# Reading a minibinder's interface with a Photorhabdus nuclease toxin

A valine on a target loop sits against two of the starting binder's helices, a small hydrophobic landmark in a site that also includes strands and several arginines and lysines. It belongs to an HNH/Endo VII superfamily nuclease toxin domain-containing protein from Photorhabdus. All structures and binding outcomes here come from computation, not measurement.

Target: MSWIDPLGLAGCNAQFNSRKAALRAAKKDAGIPMVQQPSHVELVPLTDRNGRNILGENHLPIKTREYTFTRPNRENIVIQDHSPGHIYGPPGTPGNQGPHFNVRPIGDTRNGSVAGTLEHYSF

Starting binder, 82 residues: QMSPLQRLMDRYLREFYRENGLDENTLRRFARRLARGRRGPADEQIEQLLENLNDQLDDAYDKAFEQLEEQEERAAAAAAAQ

A model of the two together, with the target as the first chain:
Amino acid sequence: MSWIDPLGLAGCNAQFNSRKAALRAAKKDAGIPMVQQPSHVELVPLTDRNGRNILGENHLPIKTREYTFTRPNRENIVIQDHSPGHIYGPPGTPGNQGPHFNVRPIGDTRNGSVAGTLEHYSF
Amino acid sequence: QMSPLQRLMDRYLREFYRENGLDENTLRRFARRLARGRRGPADEQIEQLLENLNDQLDDAYDKAFEQLEEQEERAAAAAAAQ
Repeated sequence: MSWIDPLGLAGCNAQFNSRKAALRAAKKDAGIPMVQQPSHVELVPLTDRNGRNILGENHLPIKTREYTFTRPNRENIVIQDHSPGHIYGPPGTPGNQGPHFNVRPIGDTRNGSVAGTLEHYSF
Repeated sequence: QMSPLQRLMDRYLREFYRENGLDENTLRRFARRLARGRRGPADEQIEQLLENLNDQLDDAYDKAFEQLEEQEERAAAAAAAQ
């Protein structure tokens, strides 16, 4: 069941002083030890609601980084790195809510939620 | 099947373990102690090394992604010039 706060106001997000701090918080909330390495890292095209690639200023697909982590006796999770200024041009590009991480279940990386995690881990 | 990026990162990982003396037995022992919550000073050193490894891998991914983007840009420019 997805999180049901459709008015998604500031309480579902946290701001961190650095990308490293945000990533550590996302791992902690998902129950992933800091020493645990991702089982898979993938560069994934950013897509719109229709599954079409969103293109950057160079007319190439904008890519995001996905870290897959395994969990004992629980569904694997994916931490999504949406840091457009880090990989994909300057902050403020269309659809950009500032740099942040999302935490998703591997079974629904677009709309899923993971118990105990926030909507955005901003940095 | 492992992508070129995954193969590159796997090489970094193996090299890091070799350079820091983190063989399979050492890592297996550490993982067991971490799971049981029983850590000594040597385990704290291994933990710090593995956290540093994660930071280094993250930086390596950044550089690899930048190189891939540059290659794609050059290929697109070359195709347009034909």

Target residues are always marked as such; all others belong to the binder. The valine, target V35, meets F30 on helix 2 and E47 and L50 on helix 3. Along helix 3, acidic side chains pair with target R19, K20, R24, K63 and R65, while Y61 and F65 lie against the strands. Each design edits the best binder so far, called the incumbent.

## Helices 2 and 3

Design 1 carries A31Q, G40L and D43E, which likely disfavor complex formation. None of these positions, from helix 2 through the loop into helix 3, steadily touches the target beforehand. The variant cannot be placed reliably, so contacts offer no explanation.

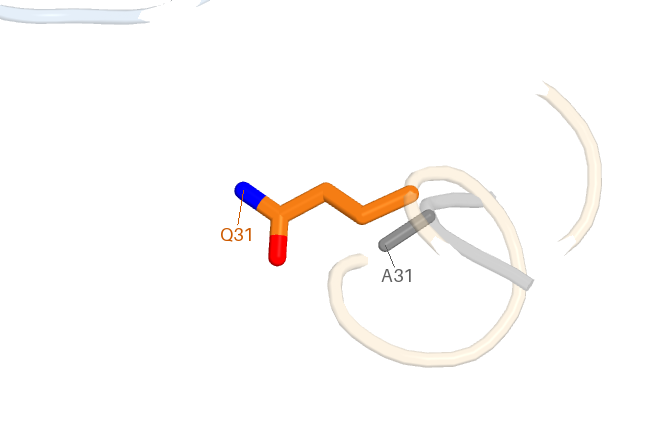
A31Q overlaid on the earlier pose, with the old side chain gray and the new one orange; target residues, otherwise blue, are too distant to appear. Each close-up shows one of several predicted models, with close polar atoms joined by dashes; the text follows the consensus of the predictions, so the two can differ.

Design 2 logs L13F, F30H, L50M and D58E. Predicted affinity: worsened. No dependable pose emerges. F30 and L50 both cover target V35 in the incumbent, and a more polar histidine may suit that valine poorly, though no edit is isolated.

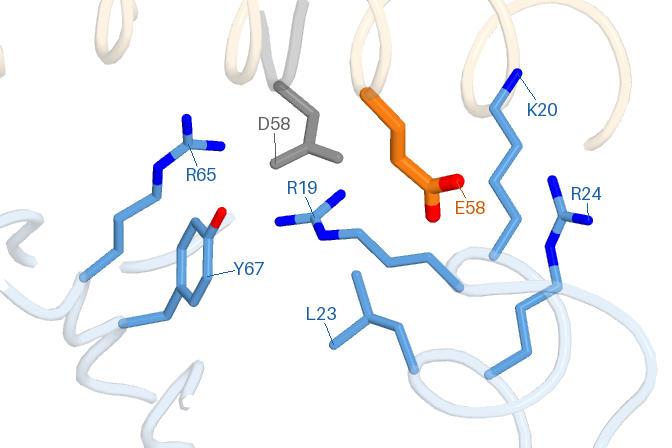
D58E beside target R19, R65 and Y67.

With L53I, N54V, D62N and F65Y present, design 3's hold is predicted to loosen greatly. Its placement is uncertain, but valine cannot reproduce N54's hydrogen bond to the backbone of target M34, and asparagine lacks the charge that pairs D62 with target R65. The starting binder remains the incumbent.

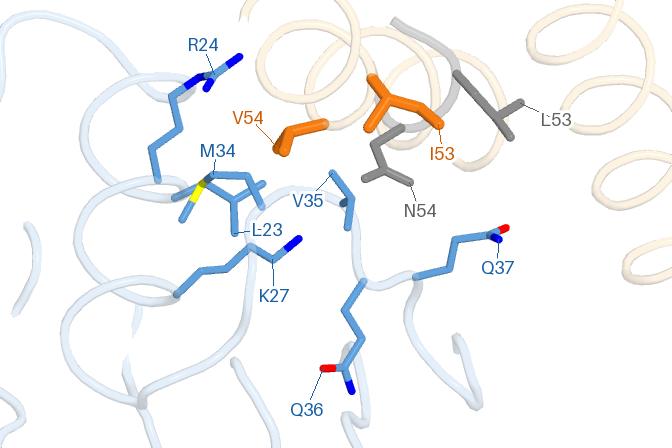
N54V and L53I near target M34, V35 and Q37.

Design 4, with A31Q, E44R and A77L, has a higher predicted affinity than the incumbent. None of these positions makes a steady contact before or after, so the effect may be indirect. Elsewhere, S3 gains a hydrogen bond to the backbone of target V41, and E51 settles against target V35. All three edits carry forward.

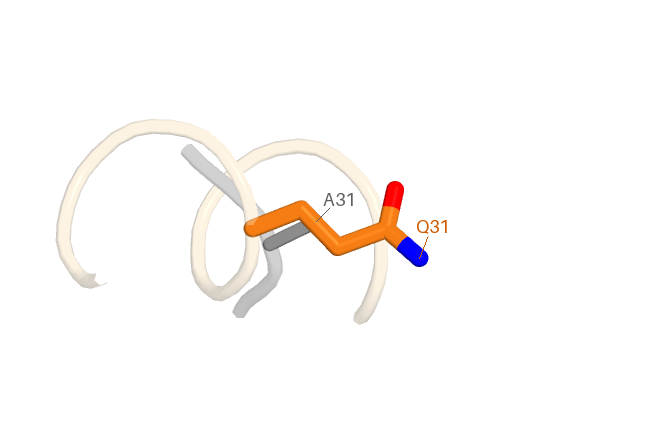
A31Q, with no target residue close enough to draw.

## Helix 1 and the binding face of helix 3

Swapping in L5P, D10R and G40L is expected to leave design 5 a weaker binder. On helix 1, L5 rests against target V41, L43 and R65, whereas proline here makes no lasting contact, and the S3 hydrogen bond also goes. These losses apparently outweigh new hydrogen bonds from Y17 and Q31.

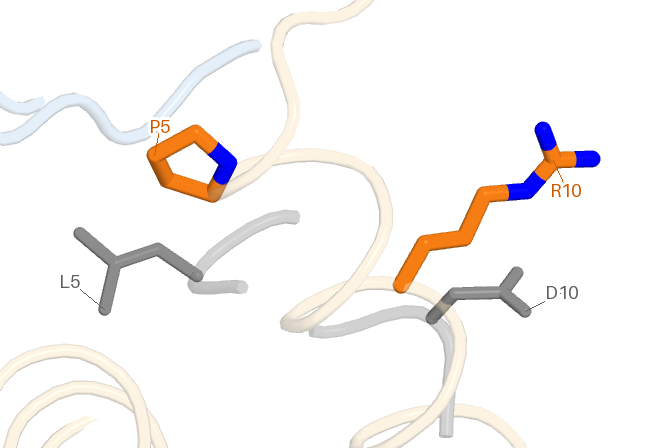
L5P and D10R, with the old binder overlaid on the new pose and no target residue within drawing range.

In design 6, L13P, L53F, N54I and D58T likely leave complex formation about unchanged. I54 trades asparagine's hydrogen bonds for packing against target V35 and Q37. T58 gives up salt bridges to target R19 and R65 and leans on target L23. Nonpolar contact may compensate for the lost polar pairings, and design 4 stays.

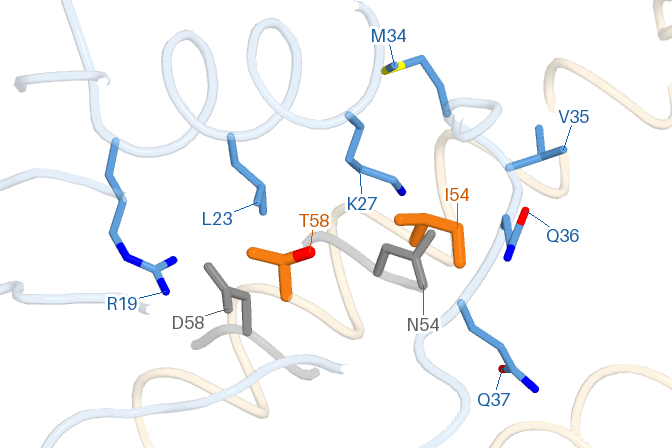
N54I and D58T near target R19, L23, V35 and Q37.

Design 7 logs L34E, E51P, E69M and A76I. Predicted affinity: much worse. There is no trustworthy pose. Proline cannot keep E51's salt bridge with target R24 and, lacking a backbone amide hydrogen, may also distort helix 3.

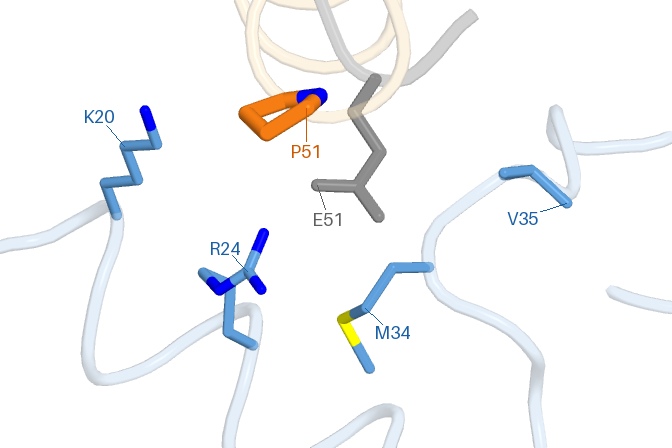
E51P overlaid on the earlier pose, near target R24, M34 and V35.

Given L13E, E47L, Y61S and E73R, design 8's grip is expected to loosen sharply. Its position is unresolved. Serine is probably too small to replace Y61's ring against target V41, R65 and Y67, and L13E puts a charge where leucine meets target Q37.

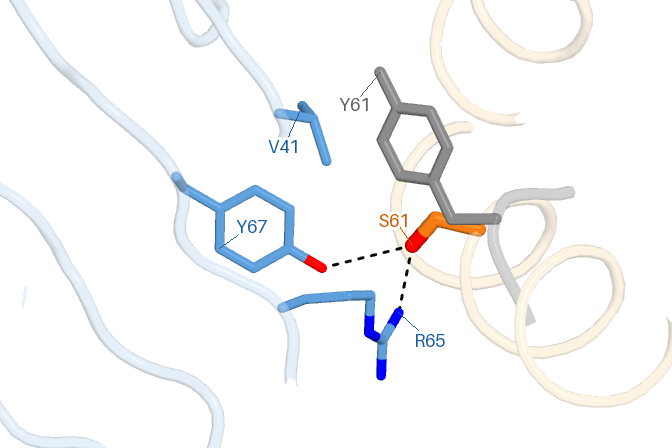
Y61S facing target V41, R65 and Y67.

Design 9, with D58Q, L68Y and E69Y, seems about equal to the incumbent in modelled affinity. The pose shifts: both tyrosines reach target L43, and Q58 exchanges aspartate's salt bridges for contact with target L23. Again the charge at 58 looks replaceable when other packing appears, but the edits are not kept.

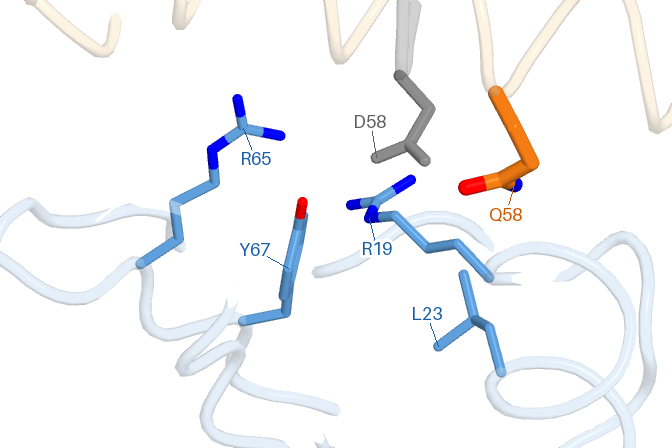
D58Q among target R19, L23, R65 and Y67.

Introducing S3V, L5G and Q6L is predicted to make design 10 a weaker binder. The hydrogen bonds from S3 to the backbone of target V41 and from Q6 to target H40 disappear, and glycine replaces none of L5's packing. V3 and L6 only graze the strand, which plausibly leaves this end poorly anchored.

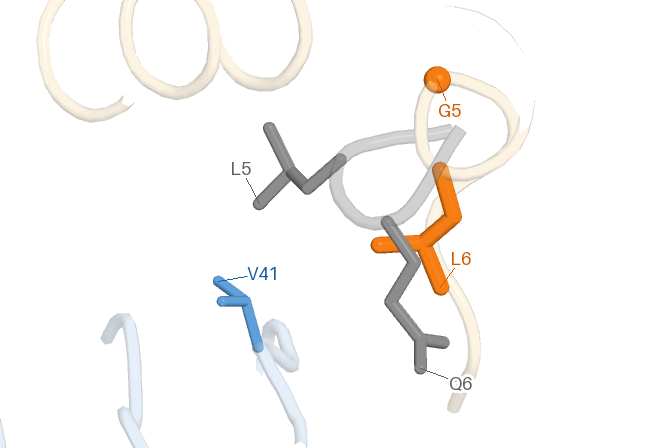
L5G and Q6L near target V41, with the old binder overlaid on the new pose.

## The middle of helix 3

Design 11's L5V, D55F and E72Q likely disfavor complex formation strongly. In the incumbent, D55 pairs with target K20 and E72 with target K63. Neither replacement is charged, which may be why no reliable pose is found.

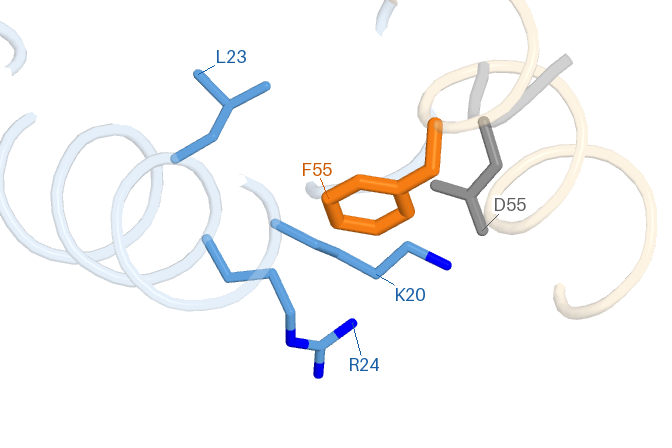
D55F beside target K20, L23 and R24.

Design 12 logs E51N, D55M and L57F. Computed affinity: greatly worsened. The complex is again poorly defined. The acids facing target R24 and K20 are both gone, suggesting that this basic target helix needs negative partners.

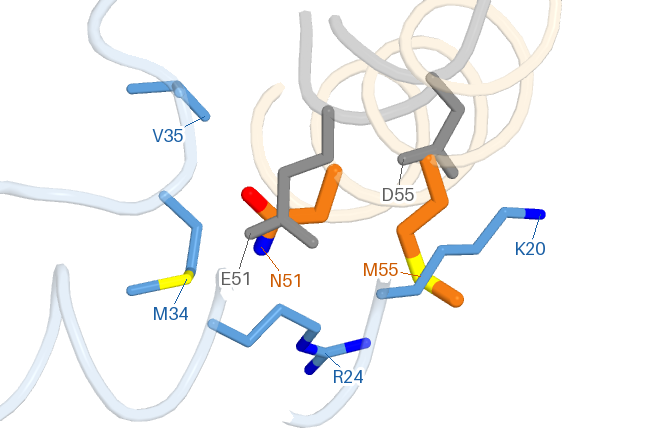
D55M and E51N near target K20, R24, M34 and V35.

With L5A, Q45R, N54L and E73A in place, design 13's predicted hold loosens greatly. L54 swaps hydrogen bonds with target M34 and Q37 for packing against target L23, P38 and Y67. A5 meets only target E42, A73 loses glutamate's faint contacts, and Y61 parts from target Y67. The new packing apparently cannot cover these losses, and design 4 remains the incumbent.

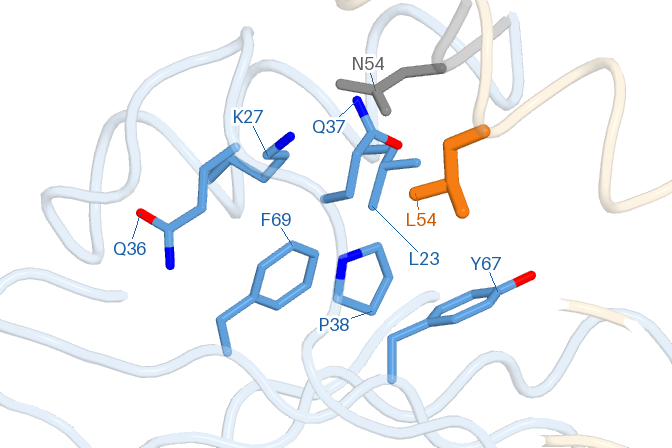
N54L among target L23, Q37, P38 and Y67.

Design 14, with M2E, T26A and N54L, has a far higher predicted affinity than the incumbent. In a shifted pose, L54 lies against target R24, M34 and V35, and F30 regains target V35. E2 and A26, like their predecessors, make no steady contact, so leucine on this largely hydrophobic patch is a plausible contributor. Yet design 13 has the same leucine with different neighbours, so its value seems to depend on context. All three edits carry forward.

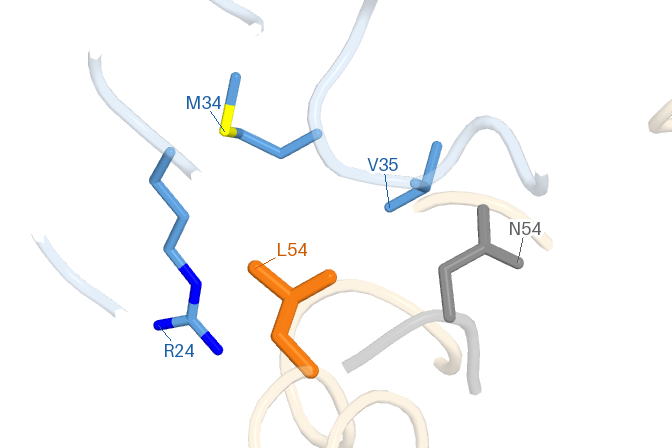
N54L against target R24, M34 and V35, with the old binder overlaid on the new pose.

## The target's strands and flanking loops

Swapping in R36Y, R39A, L50F and E69R is expected to leave design 15 about as good a binder. R69 loses glutamate's salt bridge with target R65 and its packing against target L43. F50 still covers target V35, Y36 reaches target T70 and S3 recovers its hydrogen bond, perhaps balancing the loss. Design 14 stays.

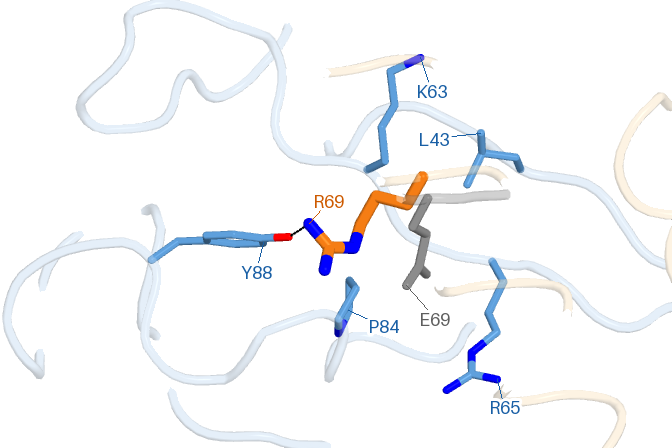
E69R near target L43, K63 and R65.

In design 16, Q31A, F65L and L77A likely disfavor complex formation by a wide margin. Two residues inherited from design 4 now engage the target in the incumbent: Q31 hydrogen-bonds to the backbone of target V35 and Q37, and L77 covers target L60. The alanines do neither. F65 spans target V41, L43, R65 and Y67, while leucine, in a shifted pose, keeps only target L43. Each truncation may contribute.

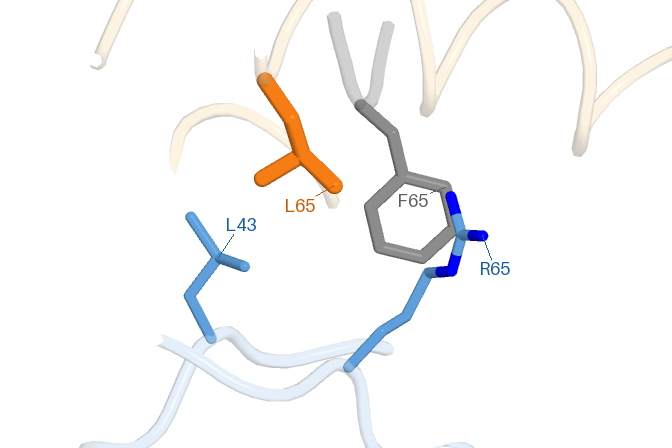
F65L near target L43 and R65, with the old binder overlaid on the new pose.

Design 17 logs L5P, L57I, L68A and Q71E. Predicted affinity: improved. Unlike in design 5, proline preserves leucine's contacts, now target V41 and E42, while S3 and Q6 gain packing along that strand. Proline is often tolerated in a helix's first turn and may suit this pose. I57 and A68 draw back from target Q37 and L43, respectively, and position 71 stays out of contact. This becomes the incumbent.

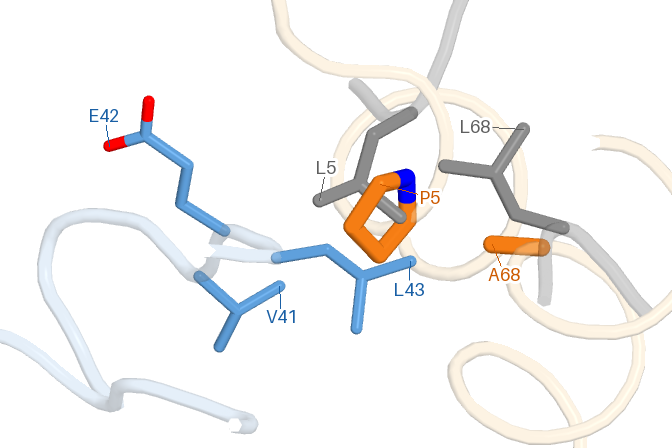
L5P and L68A beside target V41, E42 and L43.

Once P4I, Y12F and E73A are present, design 18's hold is expected to loosen greatly. Alanine removes E73's hydrogen bond to target N58. Positions 4 and 12 make no steady contact either way, but S3 and P5 lose target E42 and Y17 loses target Q37, so helix 1 may be disturbed too.

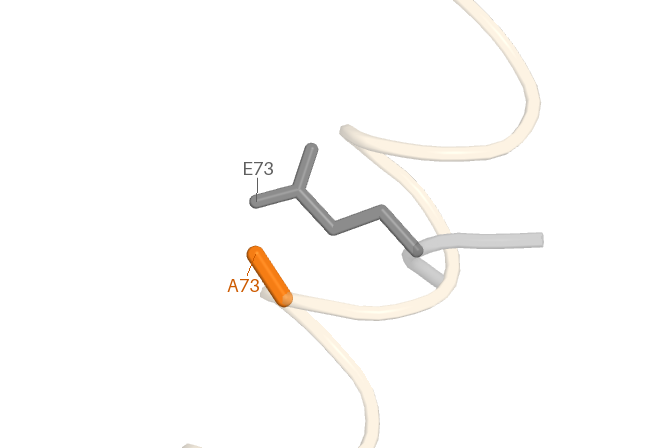
E73A, with the old binder overlaid on the new pose and no target residue near enough to show.

Design 19, with Y17D, R39K, D55S and E72Q, falls far below the incumbent in modelled affinity. It has no convincing pose. The edits remove the tyrosine bonded to target Q37 and the acids paired with target R24 and K63, any of which could matter.

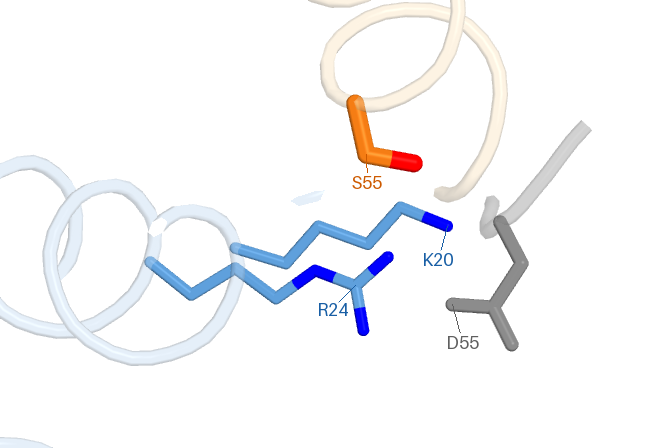
D55S overlaid on the earlier pose, near target K20 and R24.

## The whole interface

Design 17 is the overall best, with a confidently modelled interface and far better predicted binding than the start. It carries M2E, L5P, T26A, A31Q, E44R, N54L, L57I, L68A, Q71E and A77L.

Final binder: QESPPQRLMDRYLREFYRENGLDENALRRFQRRLARGRRGPADRQIEQLLENLLDQIDDAYDKAFEQAEEEEERAALAAAAQ

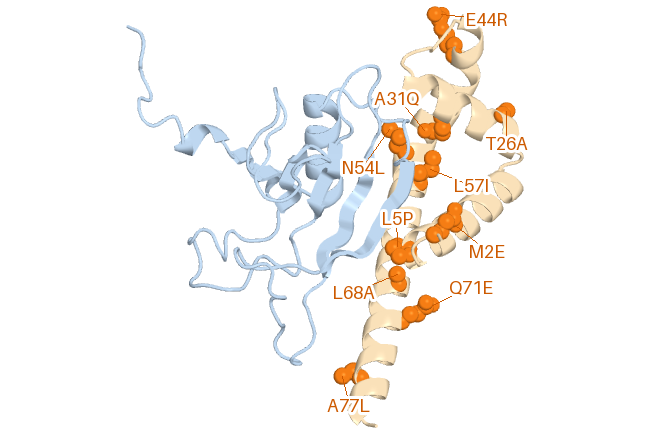
The final complex, with the target pale blue, the binder pale orange and side chains that differ from the start as orange spheres.

The predictions favor a hydrophobic cradle around target V35, built from F30, L34, L50 and L54, with Q31 and Y17 hydrogen-bonding to the same loop. Over the strands they favor aromatic rings at 61 and 65, plus polar S3 and Q6 reaching the backbone of target V41. They also favor acids along helix 3, notably at 51, 55 and 72, a hydrogen-bonding glutamate at 73, and leucine at 77 against target L60.

The changes to avoid are neutralizing those acids, shrinking the rings, placing proline in the middle of helix 3, and stripping contacts from the start of helix 1. Because the edits come in groups, these preferences are inferences. L54 and P5 each appear in both better and worse designs, so judge each side chain by the surface it meets in the predicted pose.